The target is a DUF4351 domain-containing protein from a Polyangiaceae bacterium.

Target sequence: MNTQEIMDRFQREAELRGERRGELRGELRGELRGRRNTILHLLRRKFGELPPNIAARIQAANADMLEKLEDKLLFASSLDEVFAP

Starting binder: SDEVKKAAALIIKMAKKAADEDDPVTAKVTVDGFDITLIVNLDDDDKLVVAVEPKDKNAKVDVVVKDGVTTVIIKDKNGKEVEITVKQKDLNS

Predicted structure:
Amino acid sequence: MNTQEIMDRFQREAELRGERRGELRGELRGELRGRRNTILHLLRRKFGELPPNIAARIQAANADMLEKLEDKLLFASSLDEVFAP
Amino acid sequence: SDEVKKAAALIIKMAKKAADEDDPVTAKVTVDGFDITLIVNLDDDDKLVVAVEPKDKNAKVDVVVKDGVTTVIIKDKNGKEVEITVKQKDLNS
């Protein structure tokens, strides 16, 4: 898909889904932000400086990705293992 | 190029959507022949966060943030590059 088609899709999705699920988001947003910050901190301690793109992936991680990162965090021997499926 | 400018505009739209939904936004896009997944969010200070995953696993990605400007550089194994520049201030429109 080109970028205009993606923008059009986002507009349609907003029309269909957007209005009725916002009320619990403040608490979820806080939890996810805390988890991202903790994972960043621990990975920096474990592996040292993170490549900027890797740090960005963690800061952009949704709940499903955070769960996977948390599952890998203790036992991964490399950043590649942390992001492995 | 026009695809790079459109990709920059898309990243701004993704950031606004991420702010509205309070959740990262993901899109698969082709920019100047590079098939990539864009992942866009805002951090705790409402600053733009962009991650890029190229479909070509041999491509290299660098993301630099300086003075409110995010620069994404993608380079394939043949040395071809694309550079996407997004200004934080464009979120305020």

Every structure and binding outcome here is a computed prediction, and none has been measured in an experiment.

True or false: the binder's V63L mutant is predicted to bind less tightly than the starting design.

Result: False; it is predicted to bind more tightly. The starting design has no dependable placement on the target. With leucine at this position in its fourth strand, the binder settles, and L63 rests against the target's P52 and N53. The longer nonpolar side chain probably reaches a surface that valine cannot. This mutant becomes the running best.

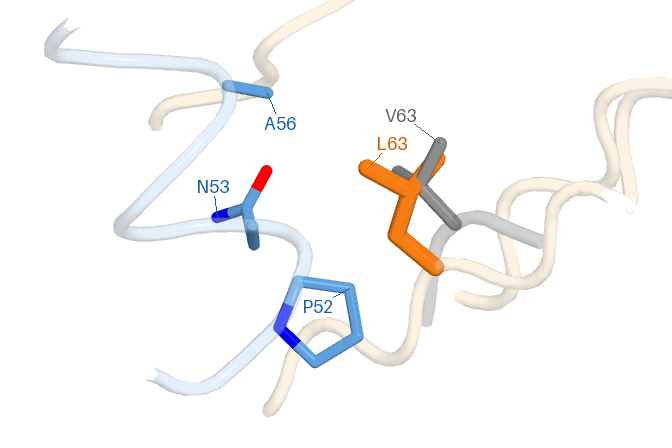
V63L beside the target's P52, N53 and A56, with the old side chain in gray, the new one in orange and target residues in blue. These views use one predicted model apiece and draw its polar contacts as dashes; the discussion ignores those that don't recur across predictions.

Is predicted binding lower or higher after the swap L63F?

Result: Lower. Leucine lies against the target's P52 and N53, but with phenylalanine the model cannot place the binder reliably. Both side chains are hydrophobic, so the likely difficulty is the size or flat shape of the ring. L63 stays.

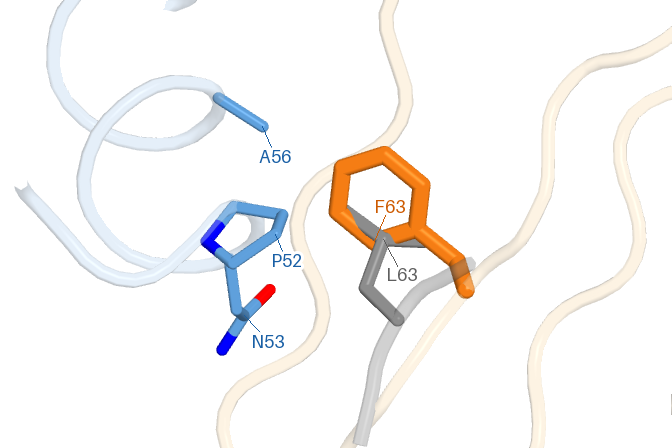
L63F with the target's P52, N53 and A56.

In the model, does V49L tighten or loosen the complex?

Result: It loosens the modelled complex. V49, in the binder's third strand, nestles against A56 and Q59 on a target helix, and with leucine the docking becomes uncertain. The swap that helps at position 63 hurts here, perhaps because valine already fills the available room.

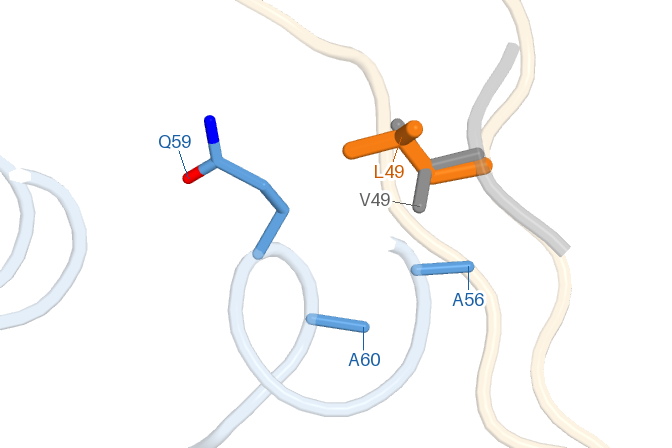
V49L with the target's A56, Q59 and A60.

Is the V61H mutant expected to be a stronger binder?

Result: No, it is predicted to be weaker. V61, in the binder's fourth strand, sits against the target's N53, whereas histidine only grazes that residue. A polar ring might seem a natural partner for asparagine, but the compact valine appears to fit better.

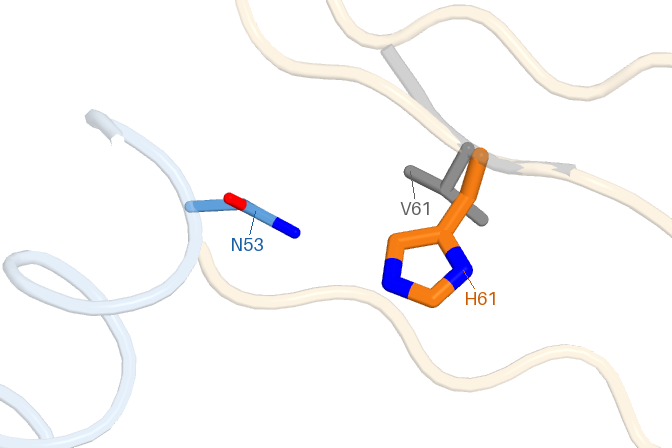
V61H near the target's N53, with the old binder laid onto the new pose.

True or false: the N41W mutant is predicted to bind less tightly than the running best.

Result: True, and by a wide predicted margin. N41, in the binder's second strand, hydrogen-bonds to the backbone of the target's Q59 and leans on A60. With tryptophan, no reliable arrangement emerges. The large ring probably cannot approach the backbone the way a small amide does.

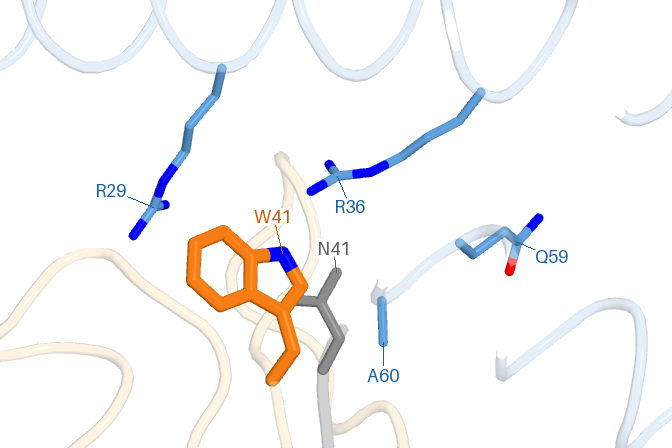
N41W with the target's R29, R36, Q59 and A60.

Does predicted binding fall or rise after D44E?

Result: Neither; the prediction is essentially the same. D44, in a binder loop, touches the target's R33 and forms a salt bridge with it. Glutamate keeps the contact but loses the bridge, which suggests that this charge pair contributes little. The swap is not kept.

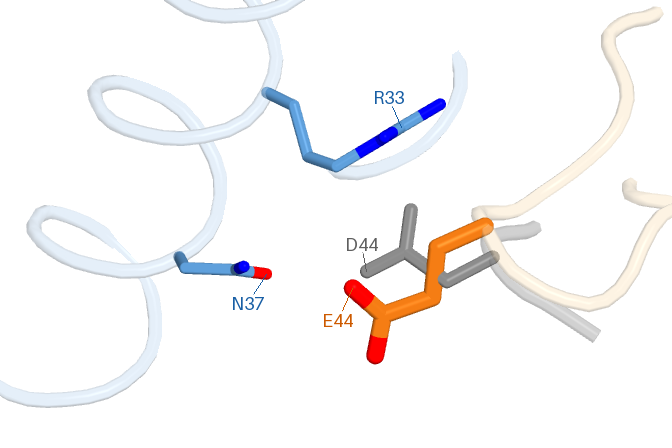
D44E with the target's R33 and N37.

Does D23R make the modelled complex tighter or looser?

Result: Much looser in the model. D23, in a binder loop, only brushes the target's N62, yet arginine leaves the binder without a settled position. So faint a contact does not explain the loss. Charge may: this face of the target is rich in arginines, and the swap replaces a side chain they attract with one they repel.

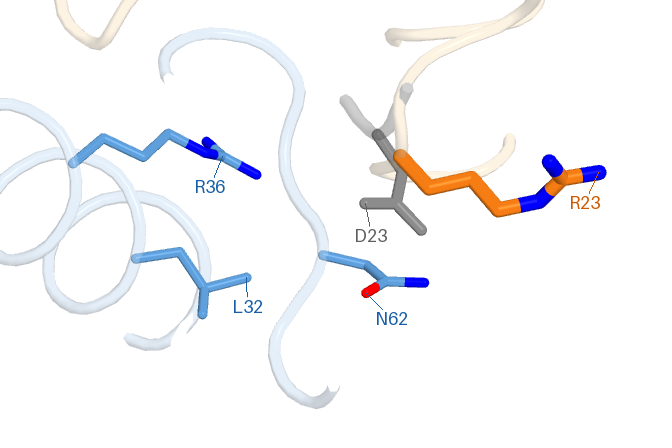
D23R with the target's L32, R36 and N62.

Is L63I predicted to give a stronger binder?

Result: No, the model makes it weaker. Leucine's fit against the target's P52 and N53 gives way to an uncertain placement. Isoleucine is the same size as leucine but, like valine, branches next to the backbone. With valine, phenylalanine and isoleucine all faring worse, this position seems to need leucine's particular shape.

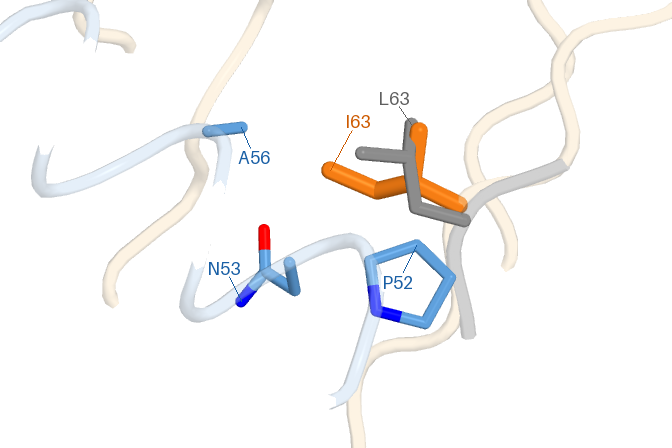
L63I with the target's P52, N53 and A56, the mutant laid onto the earlier design's pose.

True or false: P24H weakens predicted binding relative to the running best.

Result: True; predicted binding is far weaker. P24, in a binder loop, tucks against the target's A60 and N62, where a helix runs into a loop. With histidine, the model finds no convincing complex. Proline offers both a compact nonpolar surface and a stiff backbone, and losing either could be responsible.

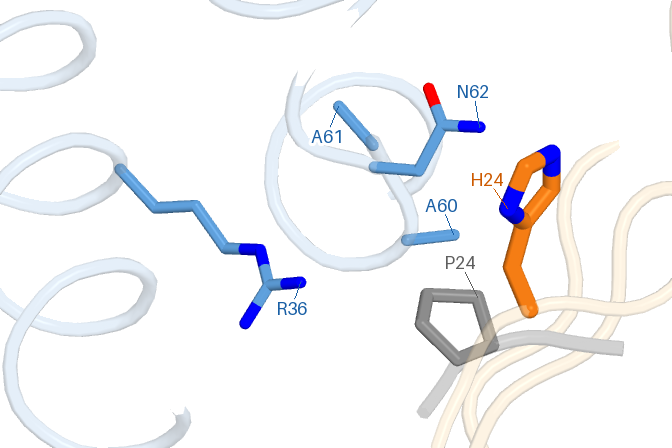
P24H with the target's R36, A60, A61 and N62.

Is computed binding lower or higher after E21P?

Result: Lower. E21, in the binder's first helix, uses its backbone to hydrogen-bond with the target's R25, and the proline mutant has no well-defined docking. Proline restricts backbone angles and lacks the amide hydrogen that helices rely on, so it may distort the stretch that meets R25.

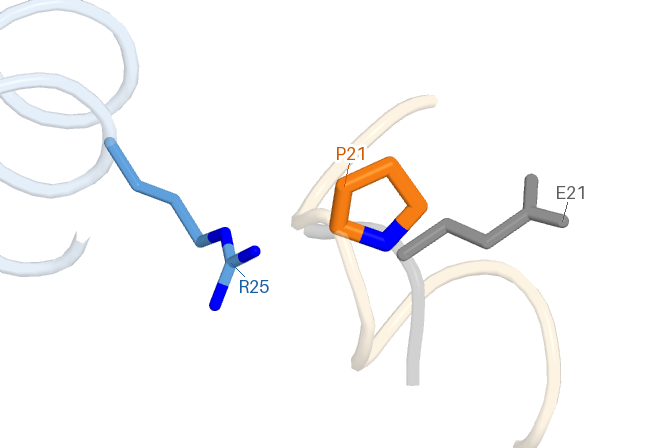
E21P with the target's R25.

In the model, does P24D tighten or loosen the complex?

Result: It greatly loosens the modelled complex. Proline's contact with the target's A60 and N62 is again replaced by an unreliable placement. Aspartate is smaller than histidine and opposite in charge to the target's arginines, yet it also fares badly. The common cause is probably the loss of proline's rigid, nonpolar ring.

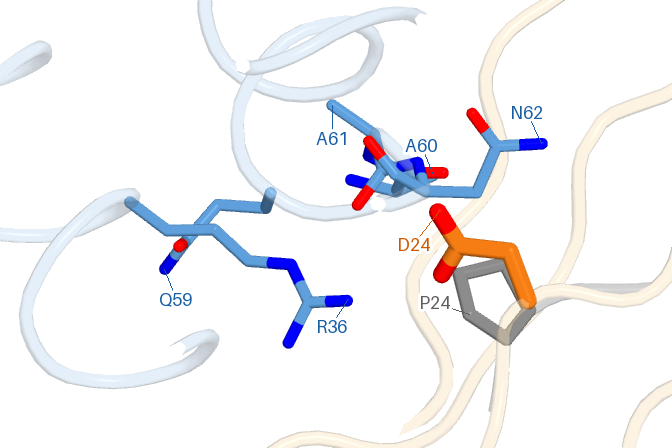
P24D with the target's R36, Q59, A60, A61 and N62, the mutant laid onto the earlier design's pose.

Does D43N make a stronger binder in the prediction?

Result: No, it is predicted to bind about as well. D43, in the binder's second strand, just skims the target's Q59, and asparagine makes no lasting contact with the target. Neither that light touch nor the negative charge seems to matter much here. The running best is unchanged.

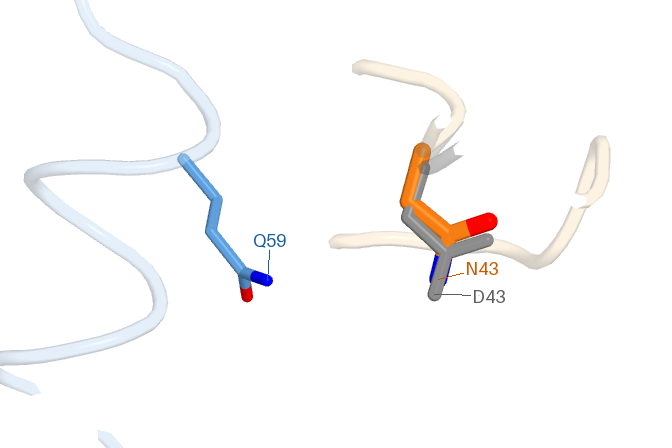
D43N with the target's Q59.

True or false: the V49K mutant is expected to bind less tightly than the running best.

Result: True, far less tightly by prediction. Valine sits snugly on the target's A56 and Q59, while lysine leaves the complex ill-defined. Leucine already suggests that room is limited, and lysine adds both length and a positive charge, which could explain its larger penalty.

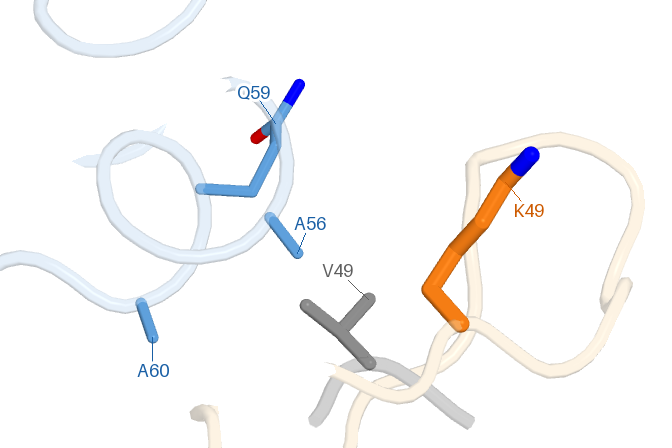
V49K with the target's A56, Q59 and A60.

Is predicted binding lower or higher after N41S?

Result: Lower. Asparagine bonds to the backbone of the target's Q59 and touches A60, but with serine the model is unsure where the binder goes. Serine can form hydrogen bonds too, though it may be too short for this one. Together with the larger loss from tryptophan, this points to a need for a polar group at just the right reach.

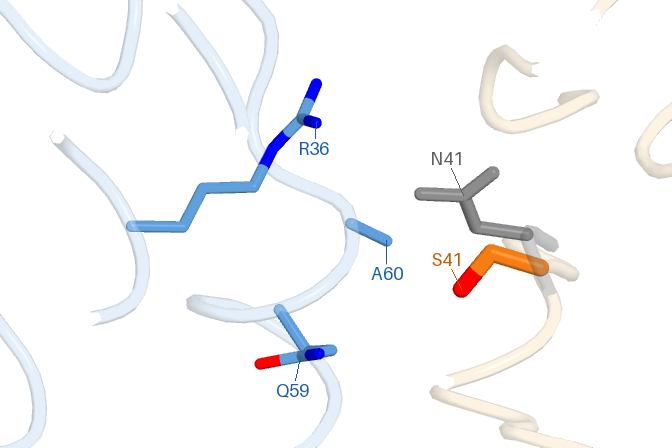
N41S with the target's R36, Q59 and A60.

Does V52S tighten or loosen the computed complex?

Result: It loosens the computed complex a great deal. V52, in the binder's third strand, hydrogen-bonds through its backbone to the target's N53, and the serine mutant has no trustworthy placement. Serine has the same backbone atoms, so the contact alone does not explain this. Valine favors strands and may be holding that backbone in position.

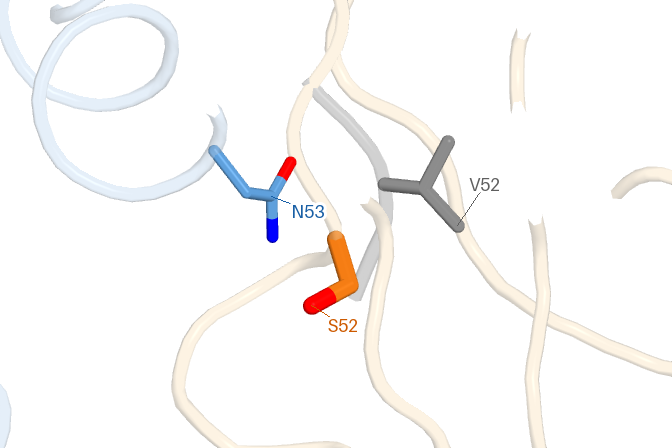
V52S with the target's N53, the mutant laid onto the earlier design's pose.

Is the I39F mutant predicted to be a stronger binder?

Result: Yes, much stronger in the prediction. I39, in the binder's second strand, contacts the target's A60, whereas F39 lies against R57. An aromatic ring suits arginine, with its long carbon chain and flat, positively charged tip.

Other contacts shift too. The binder's D23 now meets the target's R29, and the binder's P24 reaches the target's R36 and A61. Meanwhile, the binder's D22 loses its salt bridge to R29, and its D44 loses contact with R33. The gain may therefore reflect this resettling as well as the ring itself. This mutant, carrying V63L and I39F, becomes the running best.

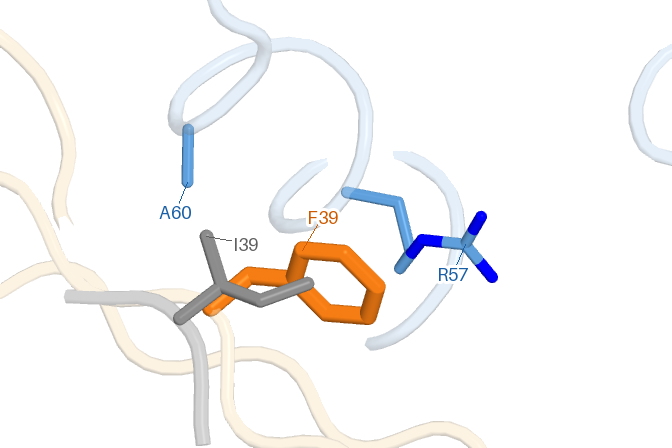
I39F with the target's R57 and A60.

True or false: the T26S mutant is predicted to bind less tightly than the running best.

Result: False; predicted binding is tighter. Neither threonine nor serine at this position in the binder's first strand keeps in touch with the target, so contacts do not account for the gain. An indirect effect on the nearby loop is possible. T26S joins the running best.

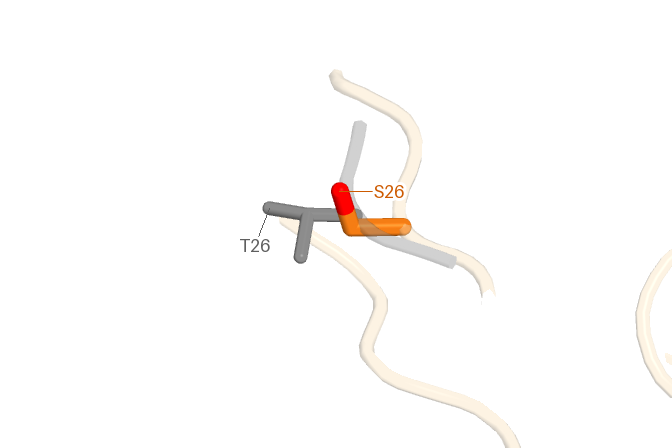
T26S, with no target residue close enough to be drawn.

Is modelled binding lower or higher after A51H?

Result: Far lower. A51, in the binder's third strand, fits against the target's A56 and R57, and histidine keeps only R57. The damage spreads: the binder's F39 loses the target's R57, and its V52 and V61 lose their hold on the target's N53. The bulkier ring probably props the sheet away from the helix. A51 stays.

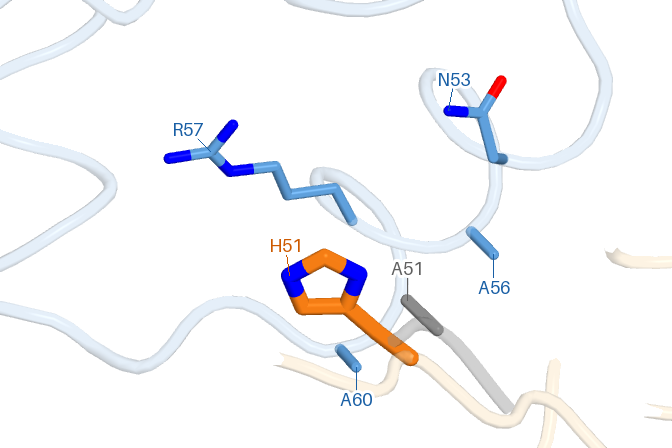
A51H with the target's N53, A56, R57 and A60.

The best design overall carries V63L, I39F and T26S. It is predicted to bind far better than the starting design, and the model is confident of its interface.

Final binder: SDEVKKAAALIIKMAKKAADEDDPVSAKVTVDGFDITLFVNLDDDDKLVVAVEPKDKNAKVDLVVKDGVTTVIIKDKNGKEVEITVKQKDLNS

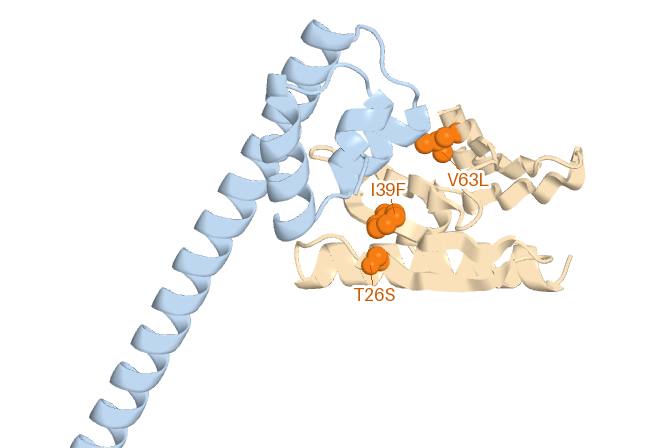
The whole final complex, with the target in pale blue, the binder in pale orange and the side chains that differ from the start as orange spheres.

So what does this target want from a binder? The predictions favor a sheet fitted closely to the target helix that runs from P52 to A60. On the binder, that means leucine at 63 against P52 and N53, valine at 61 against N53, a small alanine at 51 against A56 and R57, and valine at 49 against A56 and Q59. An aromatic ring at 39, lying on R57, brings the largest predicted gain. Hydrogen bonds complete the fit, from the binder's N41 to the backbone of the target's Q59, and from the backbone of the binder's V52 to the target's N53.

Facing the target's arginines, the predictions favor an acidic, firmly shaped stretch. In the final model, the backbone of the binder's E21 bonds to R25, its D22 forms a salt bridge with R33 and a backbone hydrogen bond with R29, its D23 pairs with R29, and its P24 rests on R36 and A60. Serine is preferred to threonine at binder position 26 for reasons the contacts do not show, while positions 43 and 44 tolerate the conservative swaps tried.

The predictions argue against extra bulk at binder positions 41, 49, 51 and 61, and against positive charge at 23 or 49. They also disfavor proline at 21, serine at 41 or 52, and giving up proline at 24 or leucine at 63. Across the sheet, the shape of a side chain appears to matter as much as its hydrophobicity.